# Residue replacements in a nanobody designed against a bacterial N-acetyltransferase domain-containing protein

Target, a bacterial N-acetyltransferase domain-containing protein: MEHAIAHQTDKSRYVLTVDGTEAGACYYVDAGDTREFNHTVIKDAFRGQGLSAPLIKAALDDARGVGKQVIASCSAVAHFIEKNPEYRDLLRPEGI

Starting nanobody, numbered sequentially along the chain: EVQLVESGGGLVQAGGSLRLSCVASGITFSMIALAWYRQPPGNERDWVATIGGRLSNAADSVKGRFTVSRDNAKNTLYLQMNSLEPEDTATYYCWDQMNDIWGQGTLVTVSS

Folding the sequences together gives this model.
């Protein structure tokens, strides 16, 4: 089973496809140097397969590569960072 | 069930201001991204502005003139439109990014 992640900048999202079928997306809002991840969805037919992890990983890796700080407003992204602490350095501290 | 209802559209002279409202029901969290789009007569729907839980962004064509905001206690999204130009004439829609739900639209007509 092959999954691919594409960044659709015109829609402010990262899209996960599985064998060419859209399986989920991770949405964001940008302002300046900050990317706020606000929503992550995996379509019902694809749930229970751990697919949110590669999607969120790709989104965070891209954010790092382009120099964005991250606000993890979405619980899926926040939980991913909790389990993968190497991504904590991306988090924008609140109130600074 | 999420529902969005826009209001505040109307006829306004160039250089004038309007404030659009979008009242949401069925939404319980402040982090949901909400957006304004507009559809000029005979044209495709264009993005205007988006507000997330903490950040907002707007199209270059409206930056400095339009301000998106939200009042989570009232479940209401706002678009403050200043320095209106005839090319701002459009039906304005609010959009719930998470649920992919659109409102009915409110018509803004800017006369010269």
């Amino acid at each position: 089973m092959e999954h691919a992640i594409a960044h659709q900048t015109d829609k402010s999202r990262y899209v996960l496809t599985v064998d060419g079928t859209e399986a989920g997306a991770c949405y964001y809002v940008d302002a300046g140097d900050t990317r706020e991840f606000n929503h992550t969805v995996i379509k019902d037919a694809f749930r229970g397969q751990g697919l949110s992890a590669p999607l969120i990983k790709a989104a965070l890796d891209d954010a790092r590569g382009v120099g964005k700080q991250v606000i993890a407003s979405c619980s899926a992204v926040a939980h991913f960072i909790e389990k993968n602490p190497e991504y904590r350095d991306l988090l924008r501290p609140e109130g600074i | 069930e999420v529902q969005l209802v826009e209001s505040g559209g109307g006829l306004v002279q160039a250089g004038g201001s309007l404030r659009l409202s979008c009242v949401a029901s069925g939404i319980t969290f402040s982090m949901i991204a909400l957006a304004w789009y507009r559809q000029p007569p005979g044209n495709e729907r264009d993005w205007v502005a988006t507000i997330g839980g903490r950040l907002s962004n707007a199209a270059d064509s409206v930056k400095g003139r339009f301000t998106v905001s939200r009042d989570n206690a009232k479940n209401t999204l706002y678009l403050q439109m200043n320095s209106l130009e005839p090319e701002d004439t459009a039906t304005y829609y609010c959009w719930d990014q998470m649920n992919d739900i659109w409102g009915q639209g409110t018509l803004v007509t800017v006369s010269s």

All structures and outcomes here are computational predictions, with no laboratory measurement behind them.

## L55M/N57S

This mutant puts a flexible methionine and a small serine in the binder's CDR2. The starting design, which is the first baseline, has no reliable placement on the target, so the partners of L55 and N57 are unknown. L55M/N57S is a predicted loss for binding and is dropped. The mutant's placement is also uncertain, leaving no contacts to explain the result.

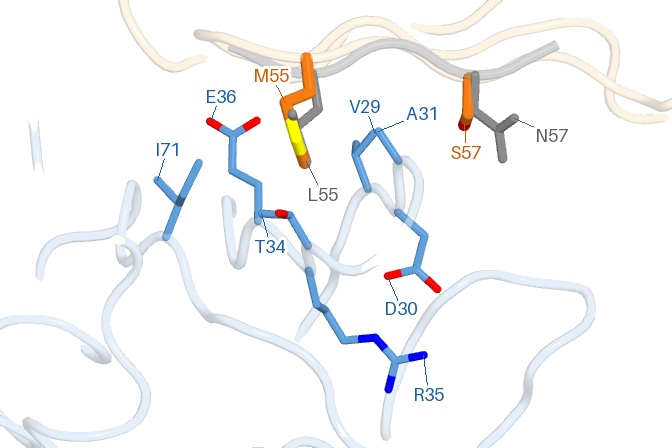
L55M/N57S with target V29, D30, A31, T34, E36 and I71, showing old side chains in gray, new ones in orange and target residues in blue. Dashes in these pictures mark polar contacts in a single prediction; the discussion ignores those that don't recur across predictions.

## G52Y/R54G

In CDR2, G52 gains an aromatic ring and R54 gives up its charged side chain; neither has known contacts. The mutant is predicted to bind less tightly than the baseline and is discarded. It has no dependable pose, and the two effects cannot be separated.

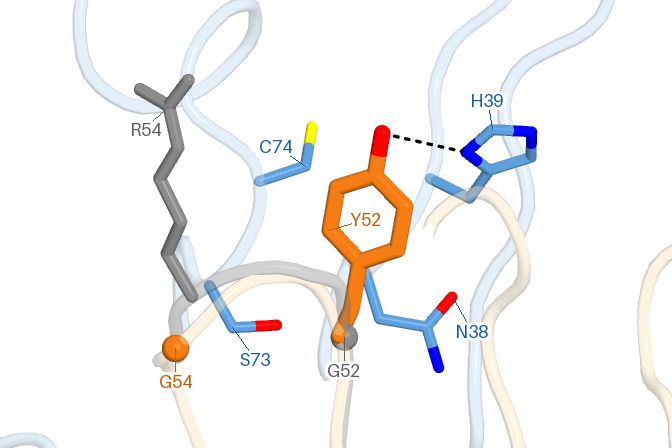
G52Y/R54G with target N38, H39, S73 and C74, the baseline superposed on the mutant's pose.

## G52L

Binder G52, whose surroundings at the interface are undefined, becomes leucine. In the modelled complex, the mutant binds less favorably than the baseline, so glycine stays. No clear pose emerges. Glycine permits backbone angles that other residues disfavor, and CDR2 may need that freedom here.

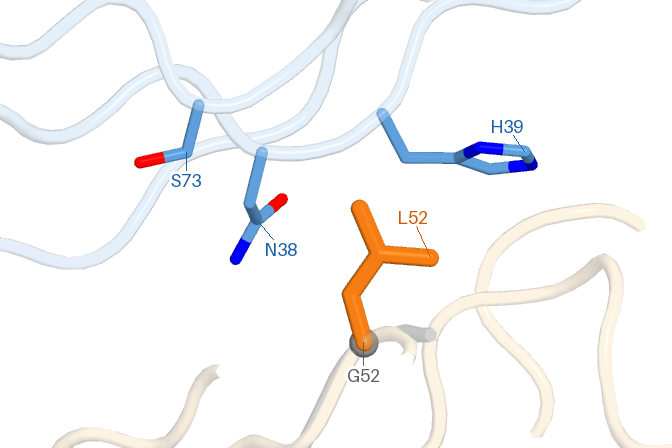
G52L with target N38, H39 and S73, the baseline superposed on the mutant's pose.

## G52V

The same glycine becomes valine, which is shorter than leucine but branches next to the backbone. Following G52V, the nanobody is expected to bind more weakly, and the baseline stands. The pose remains unresolved, but the similar results for two differently shaped side chains suggest a need for space or flexibility.

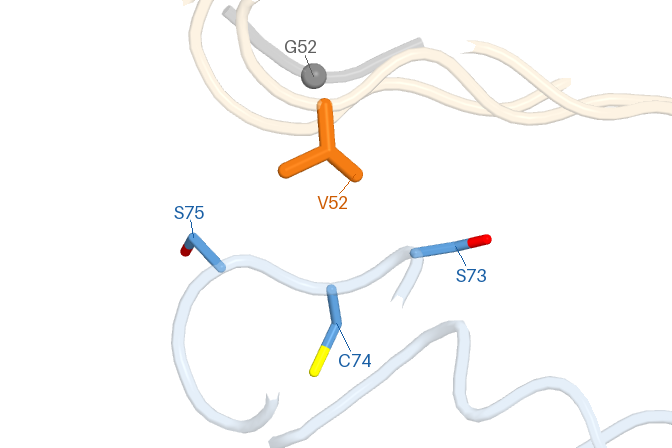
G52V with target S73, C74 and S75, the baseline superposed on the mutant's pose.

## N57S

Binder N57, with no assignable partner, becomes the smaller but still polar serine. N57S makes predicted binding little different and is not adopted. The placement is still uncertain. This result suggests that the loss with L55M/N57S comes from the methionine or from the combination.

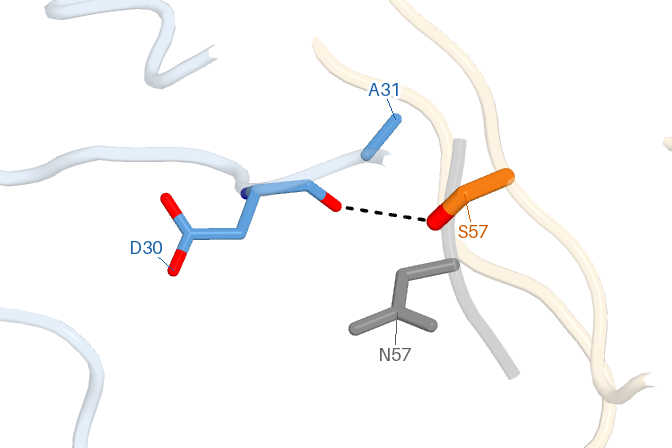
N57S with target D30 and A31.

## R54A/Q97L

Two polar binder residues without established contacts, R54 in CDR2 and Q97 in CDR3, become nonpolar. The model predicts a weaker interface, and neither replacement is kept. Both remove hydrogen-bonding groups, but without a trustworthy pose the cause stays open.

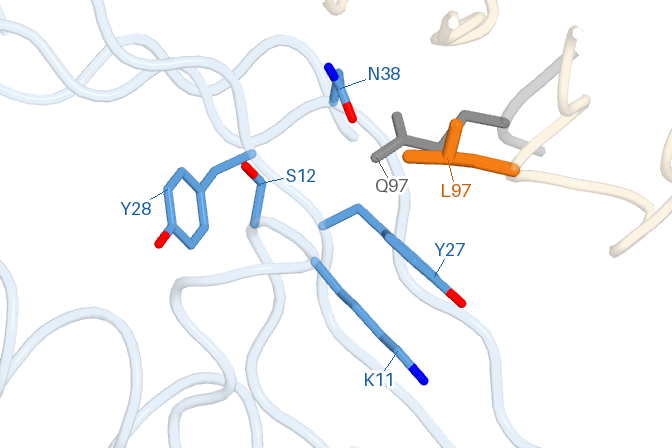
Q97L with target K11, S12, Y27, Y28 and N38.

## G52L/N57L

Leucine replaces both G52 and N57 in CDR2, where the baseline's contacts are unknown. The pair is a computed loss for binding and is set aside. No settled pose results. G52L is unfavorable alone, so this says little about leucine at position 57.

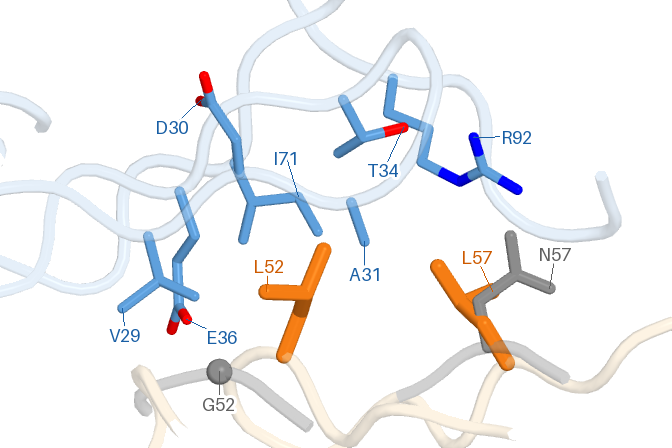
G52L/N57L with target V29, D30, A31, T34, E36 and I71, the baseline superposed on the mutant's pose.

## L55H/N57E

Binder L55 becomes a polar histidine and N57 a negatively charged glutamate, again with no defined contacts beforehand. The mutant is predicted to bind less tightly than the baseline, which is retained. Its position on the target is too uncertain to supply a reason.

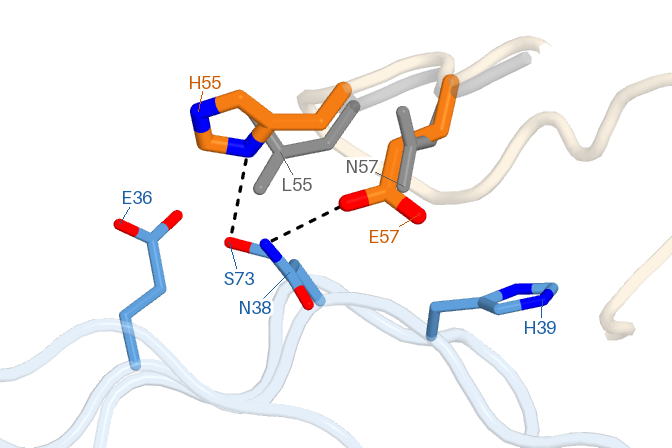
L55H/N57E with target E36, N38, H39 and S73, the baseline superposed on the mutant's pose.

## G52A/N57Y

This mutant adds a methyl group at binder G52 and puts a phenol ring at N57, both residues of unknown contact. In the computed complex it binds less favorably than the baseline and is dropped. It has no reliable pose. Even alanine may be too much at position 52, although the tyrosine could equally be responsible.

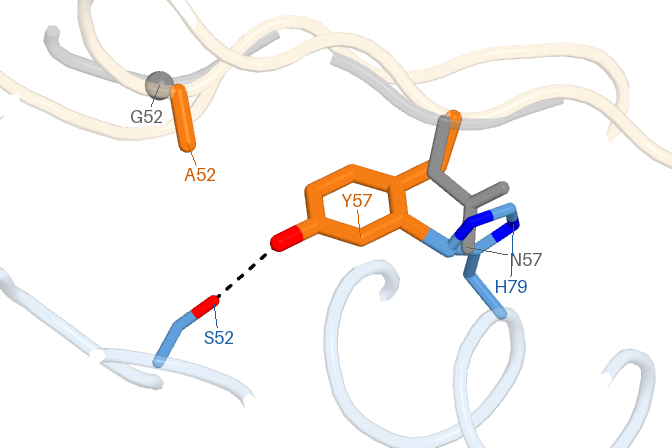
G52A/N57Y with target S52 and H79, the baseline superposed on the mutant's pose.

## M31Q/L55W

M31 in CDR1 becomes a polar glutamine and L55 in CDR2 a bulky tryptophan; the partners of both are undetermined. Following M31Q/L55W, the nanobody is expected to bind more weakly, and both original residues stay. There are no dependable contacts to account for the change.

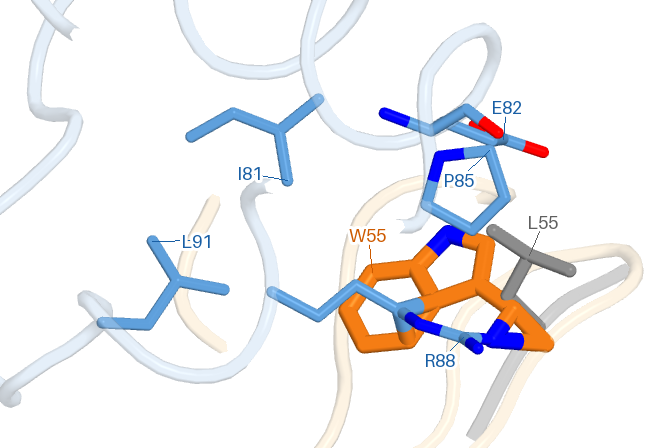
L55W with target I81, E82, P85, R88 and L91, the baseline superposed on the mutant's pose.

## R54W/N57F

Aromatic side chains replace the polar R54 and N57 of CDR2, neither of which has a known partner. R54W/N57F makes predicted binding weaker and is not carried forward. The added hydrophobic surface does not produce a well-defined pose.

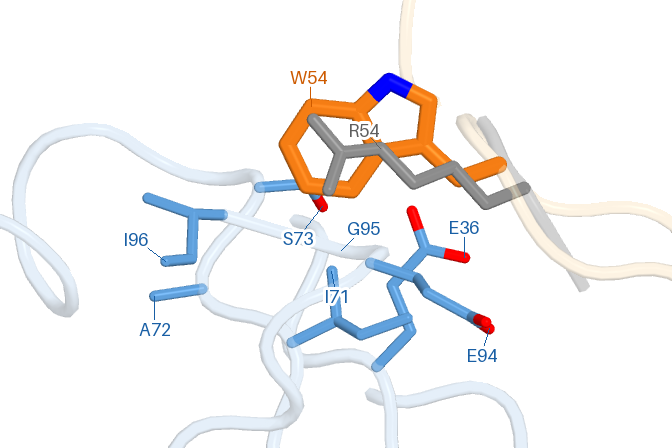
R54W with target E36, I71, S73, E94 and I96.

## A33M

A33 in CDR1, also without known contacts, is extended to a long, flexible methionine. The model predicts that A33M strengthens the interface, and this mutant becomes the baseline.

The nanobody now takes a defined position, with M33 lying against target Y27, Y28, V29 and N38, all in strands. Methionine can adapt to both aromatic and aliphatic surfaces, and it probably fills space that alanine's methyl group cannot reach.

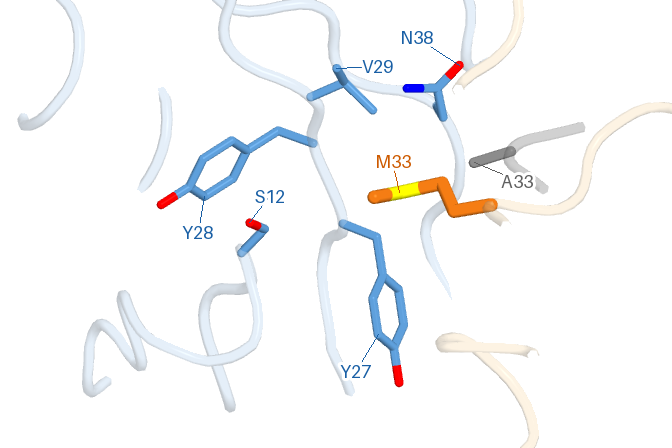
A33M with target Y27, Y28, V29 and N38.

## L55F

Binder L55 becomes phenylalanine. In the new baseline, the leucine nestles among target V29, A31, T34, E36 and I71 and makes a backbone hydrogen bond to E36. L55F is a large predicted loss for binding and is rejected. The defined pose disappears. Since both residues are hydrophobic, the likely problem is shape: a broad, rigid ring may not fit where leucine does.

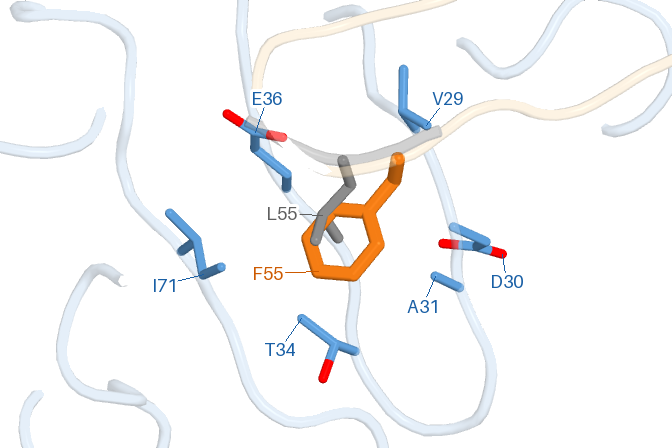
L55F with target V29, A31, T34, E36 and I71.

## L55T

The same leucine, in its patch between target V29 and I71, becomes threonine. The mutant is predicted to bind far less tightly than the baseline, so leucine stays. The nanobody can no longer be placed reliably. Threonine is shorter and carries a hydroxyl, so it plausibly covers the nonpolar surface poorly. Together with L55F, this suggests that the site selects for both shape and hydrophobicity.

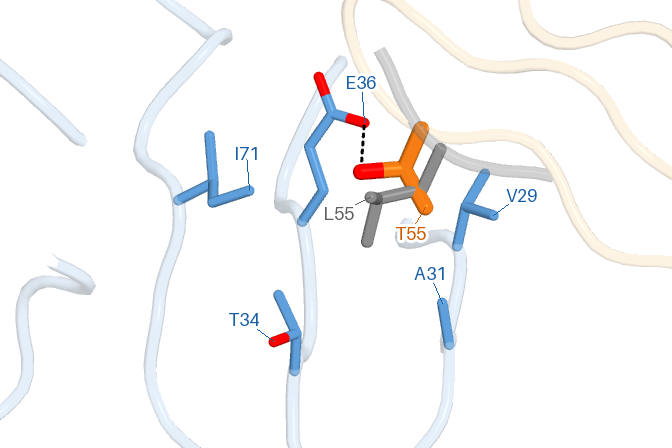
L55T with target V29, A31, T34, E36 and I71.

## R54G/L55G

Two adjacent CDR2 residues become glycine. In the baseline, R54 rests against target E36 and I71 and hydrogen-bonds to the backbone of target E94, while L55 occupies the neighboring patch. Both make backbone hydrogen bonds to target E36.

In the modelled complex, the mutant binds far less favorably and is discarded. No credible pose remains. Removing both side chains probably costs packing and loosens the backbone that pairs with the target, although the share of each replacement is unknown.

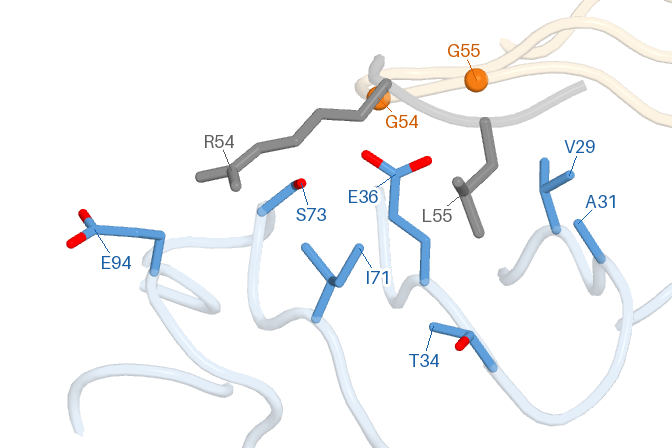
R54G/L55G with target V29, T34, E36, I71 and E94, the mutant superposed on the baseline's pose.

## N57F

Binder N57, which only grazes target V29 and D30, becomes phenylalanine. Following N57F, the nanobody is expected to bind much more weakly, and asparagine is retained. The pose becomes uncertain, and the light original contacts do not explain so large an effect. A bulky nonpolar ring may be hard to accommodate beside the target's charged D30.

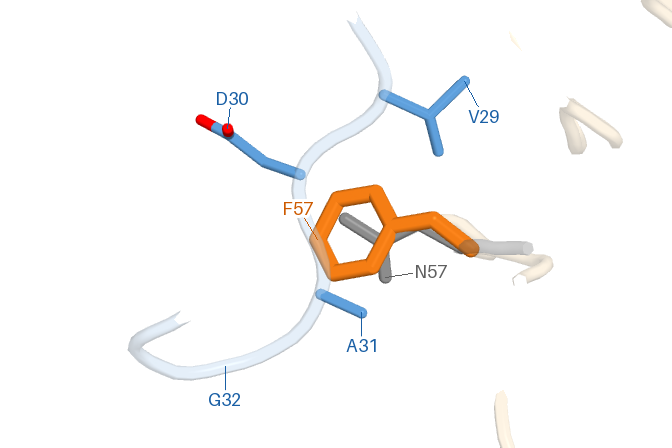
N57F with target V29, D30, A31 and G32, the mutant superposed on the baseline's pose.

## I32P/M98I

I32 in CDR1, which makes no consistent contact with the target, becomes proline. M98 in CDR3, which leans on target H39, becomes isoleucine. I32P/M98I makes predicted binding much stronger, and both replacements join A33M in the baseline.

P32 now sits against target N38 and H39, while I98 keeps the H39 contact and also reaches target Y27. The hydrogen bond from binder R54 to the backbone of target E94 is lost, so it appears dispensable. Proline may stiffen CDR1 beside M33, and branched isoleucine may fit the two target rings more snugly than methionine. Neither replacement is tested alone, so the gain belongs to the pair.

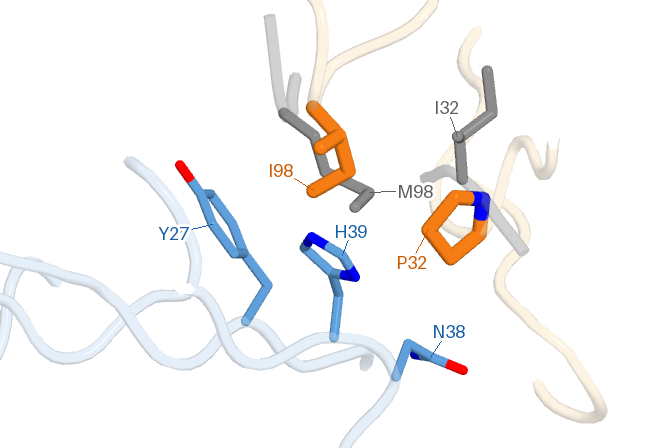
I32P/M98I with target Y27, N38 and H39.

## M33G/L55V

Binder M33, which covers target Y27, Y28, V29 and N38, becomes glycine. Binder L55, which meets target V29, A31, T34, E36 and I71, is shortened to valine. The model predicts a weaker interface, and the baseline is unchanged.

G33 only brushes target V29 and N38. V55 keeps target V29, A31 and E36, including the backbone hydrogen bond, but no longer reaches T34 or I71. Hydrogen bonds from the binder's G53 backbone to target N38 and from binder N57 to the target's D30 backbone also disappear.

In exchange, binder T50 meets target V29, binder N57 meets target A31, and binder Q97 hydrogen-bonds to the backbone of target S12. These additions apparently do not make up for the lost packing and bonds, and either replacement could contribute to the decline.

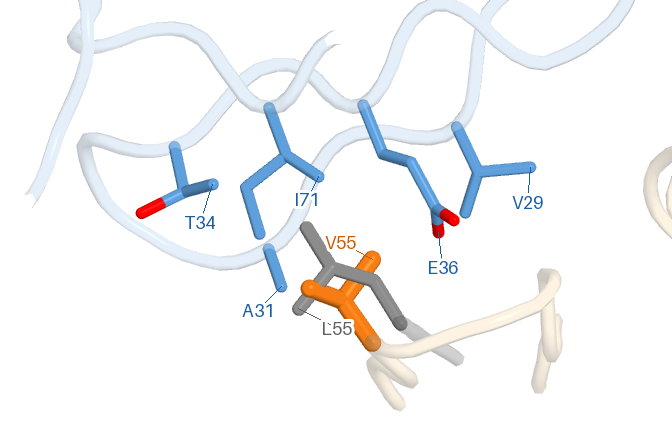
L55V with target V29, A31, T34, E36 and I71.

## M33T/R54N

Binder M33, on the target's Y27 to V29 stretch and N38, becomes threonine. Binder R54, which lies along target E36 and I71 with a backbone hydrogen bond to E36, becomes asparagine. M33T/R54N is a large computed loss for binding and is not kept. The mutant has no dependable pose. Both new side chains are short and polar and may fail to span the surfaces their predecessors cover, but their effects are not separated.

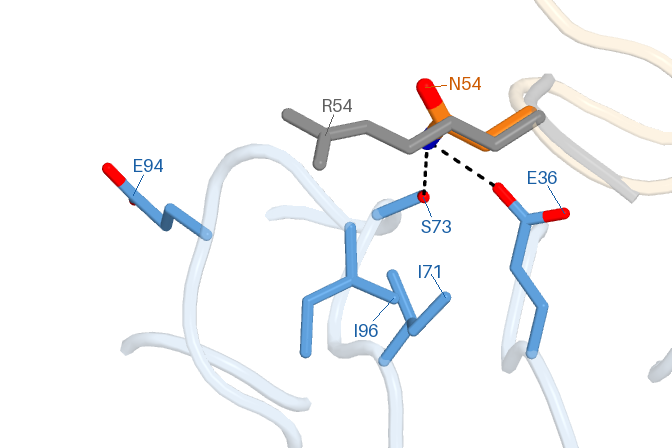
R54N with target E36, I71, S73, E94 and I96.

## I32P/A33M/M98I

The best design overall carries I32P/A33M/M98I. It is predicted to bind far better than the starting nanobody, with moderate confidence in the modelled interface.

Final nanobody: EVQLVESGGGLVQAGGSLRLSCVASGITFSMPMLAWYRQPPGNERDWVATIGGRLSNAADSVKGRFTVSRDNAKNTLYLQMNSLEPEDTATYYCWDQINDIWGQGTLVTVSS

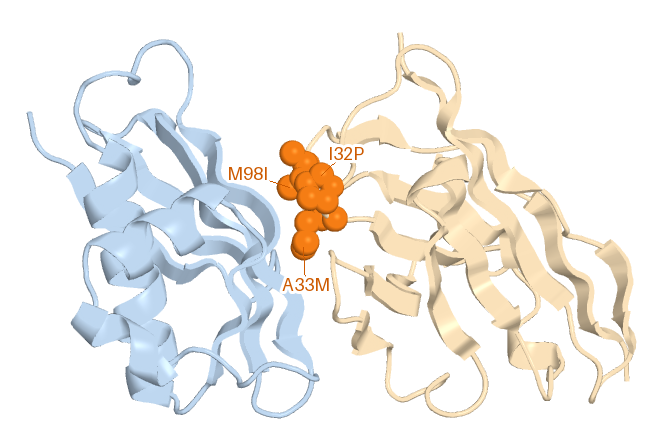
The whole I32P/A33M/M98I complex, with the target in pale blue, the binder in pale orange and the side chains that differ from the start as orange spheres.

The predictions favor a binder that covers the target's strands with well-fitted nonpolar side chains. Position 33 suits a long, adaptable residue such as methionine, reaching target Y27, Y28, V29 and N38. Proline at 32 and isoleucine at 98, favored as a pair, extend that coverage around target Y27, N38 and H39.

In CDR2, the predictions favor the original sequence. Binder G53, R54 and L55 make backbone hydrogen bonds to target E36, and G53 also bonds to target N38. The long R54 side chain lies along target E36 and I71, and leucine at 55 fits the patch formed by target V29, A31, T34, E36 and I71. Polar amides complete the interface, with binder N57 and Q97 bonding to the backbones of target D30 and K11, respectively.

The clearest things to avoid, by these predictions, are phenylalanine or threonine at binder position 55 and phenylalanine at 57. Shortening residue 33 or 54 is also disfavored, though only tested alongside other replacements. Glycine is the safest choice at 52, with the caution that this evidence comes entirely from designs whose placement on the target is uncertain.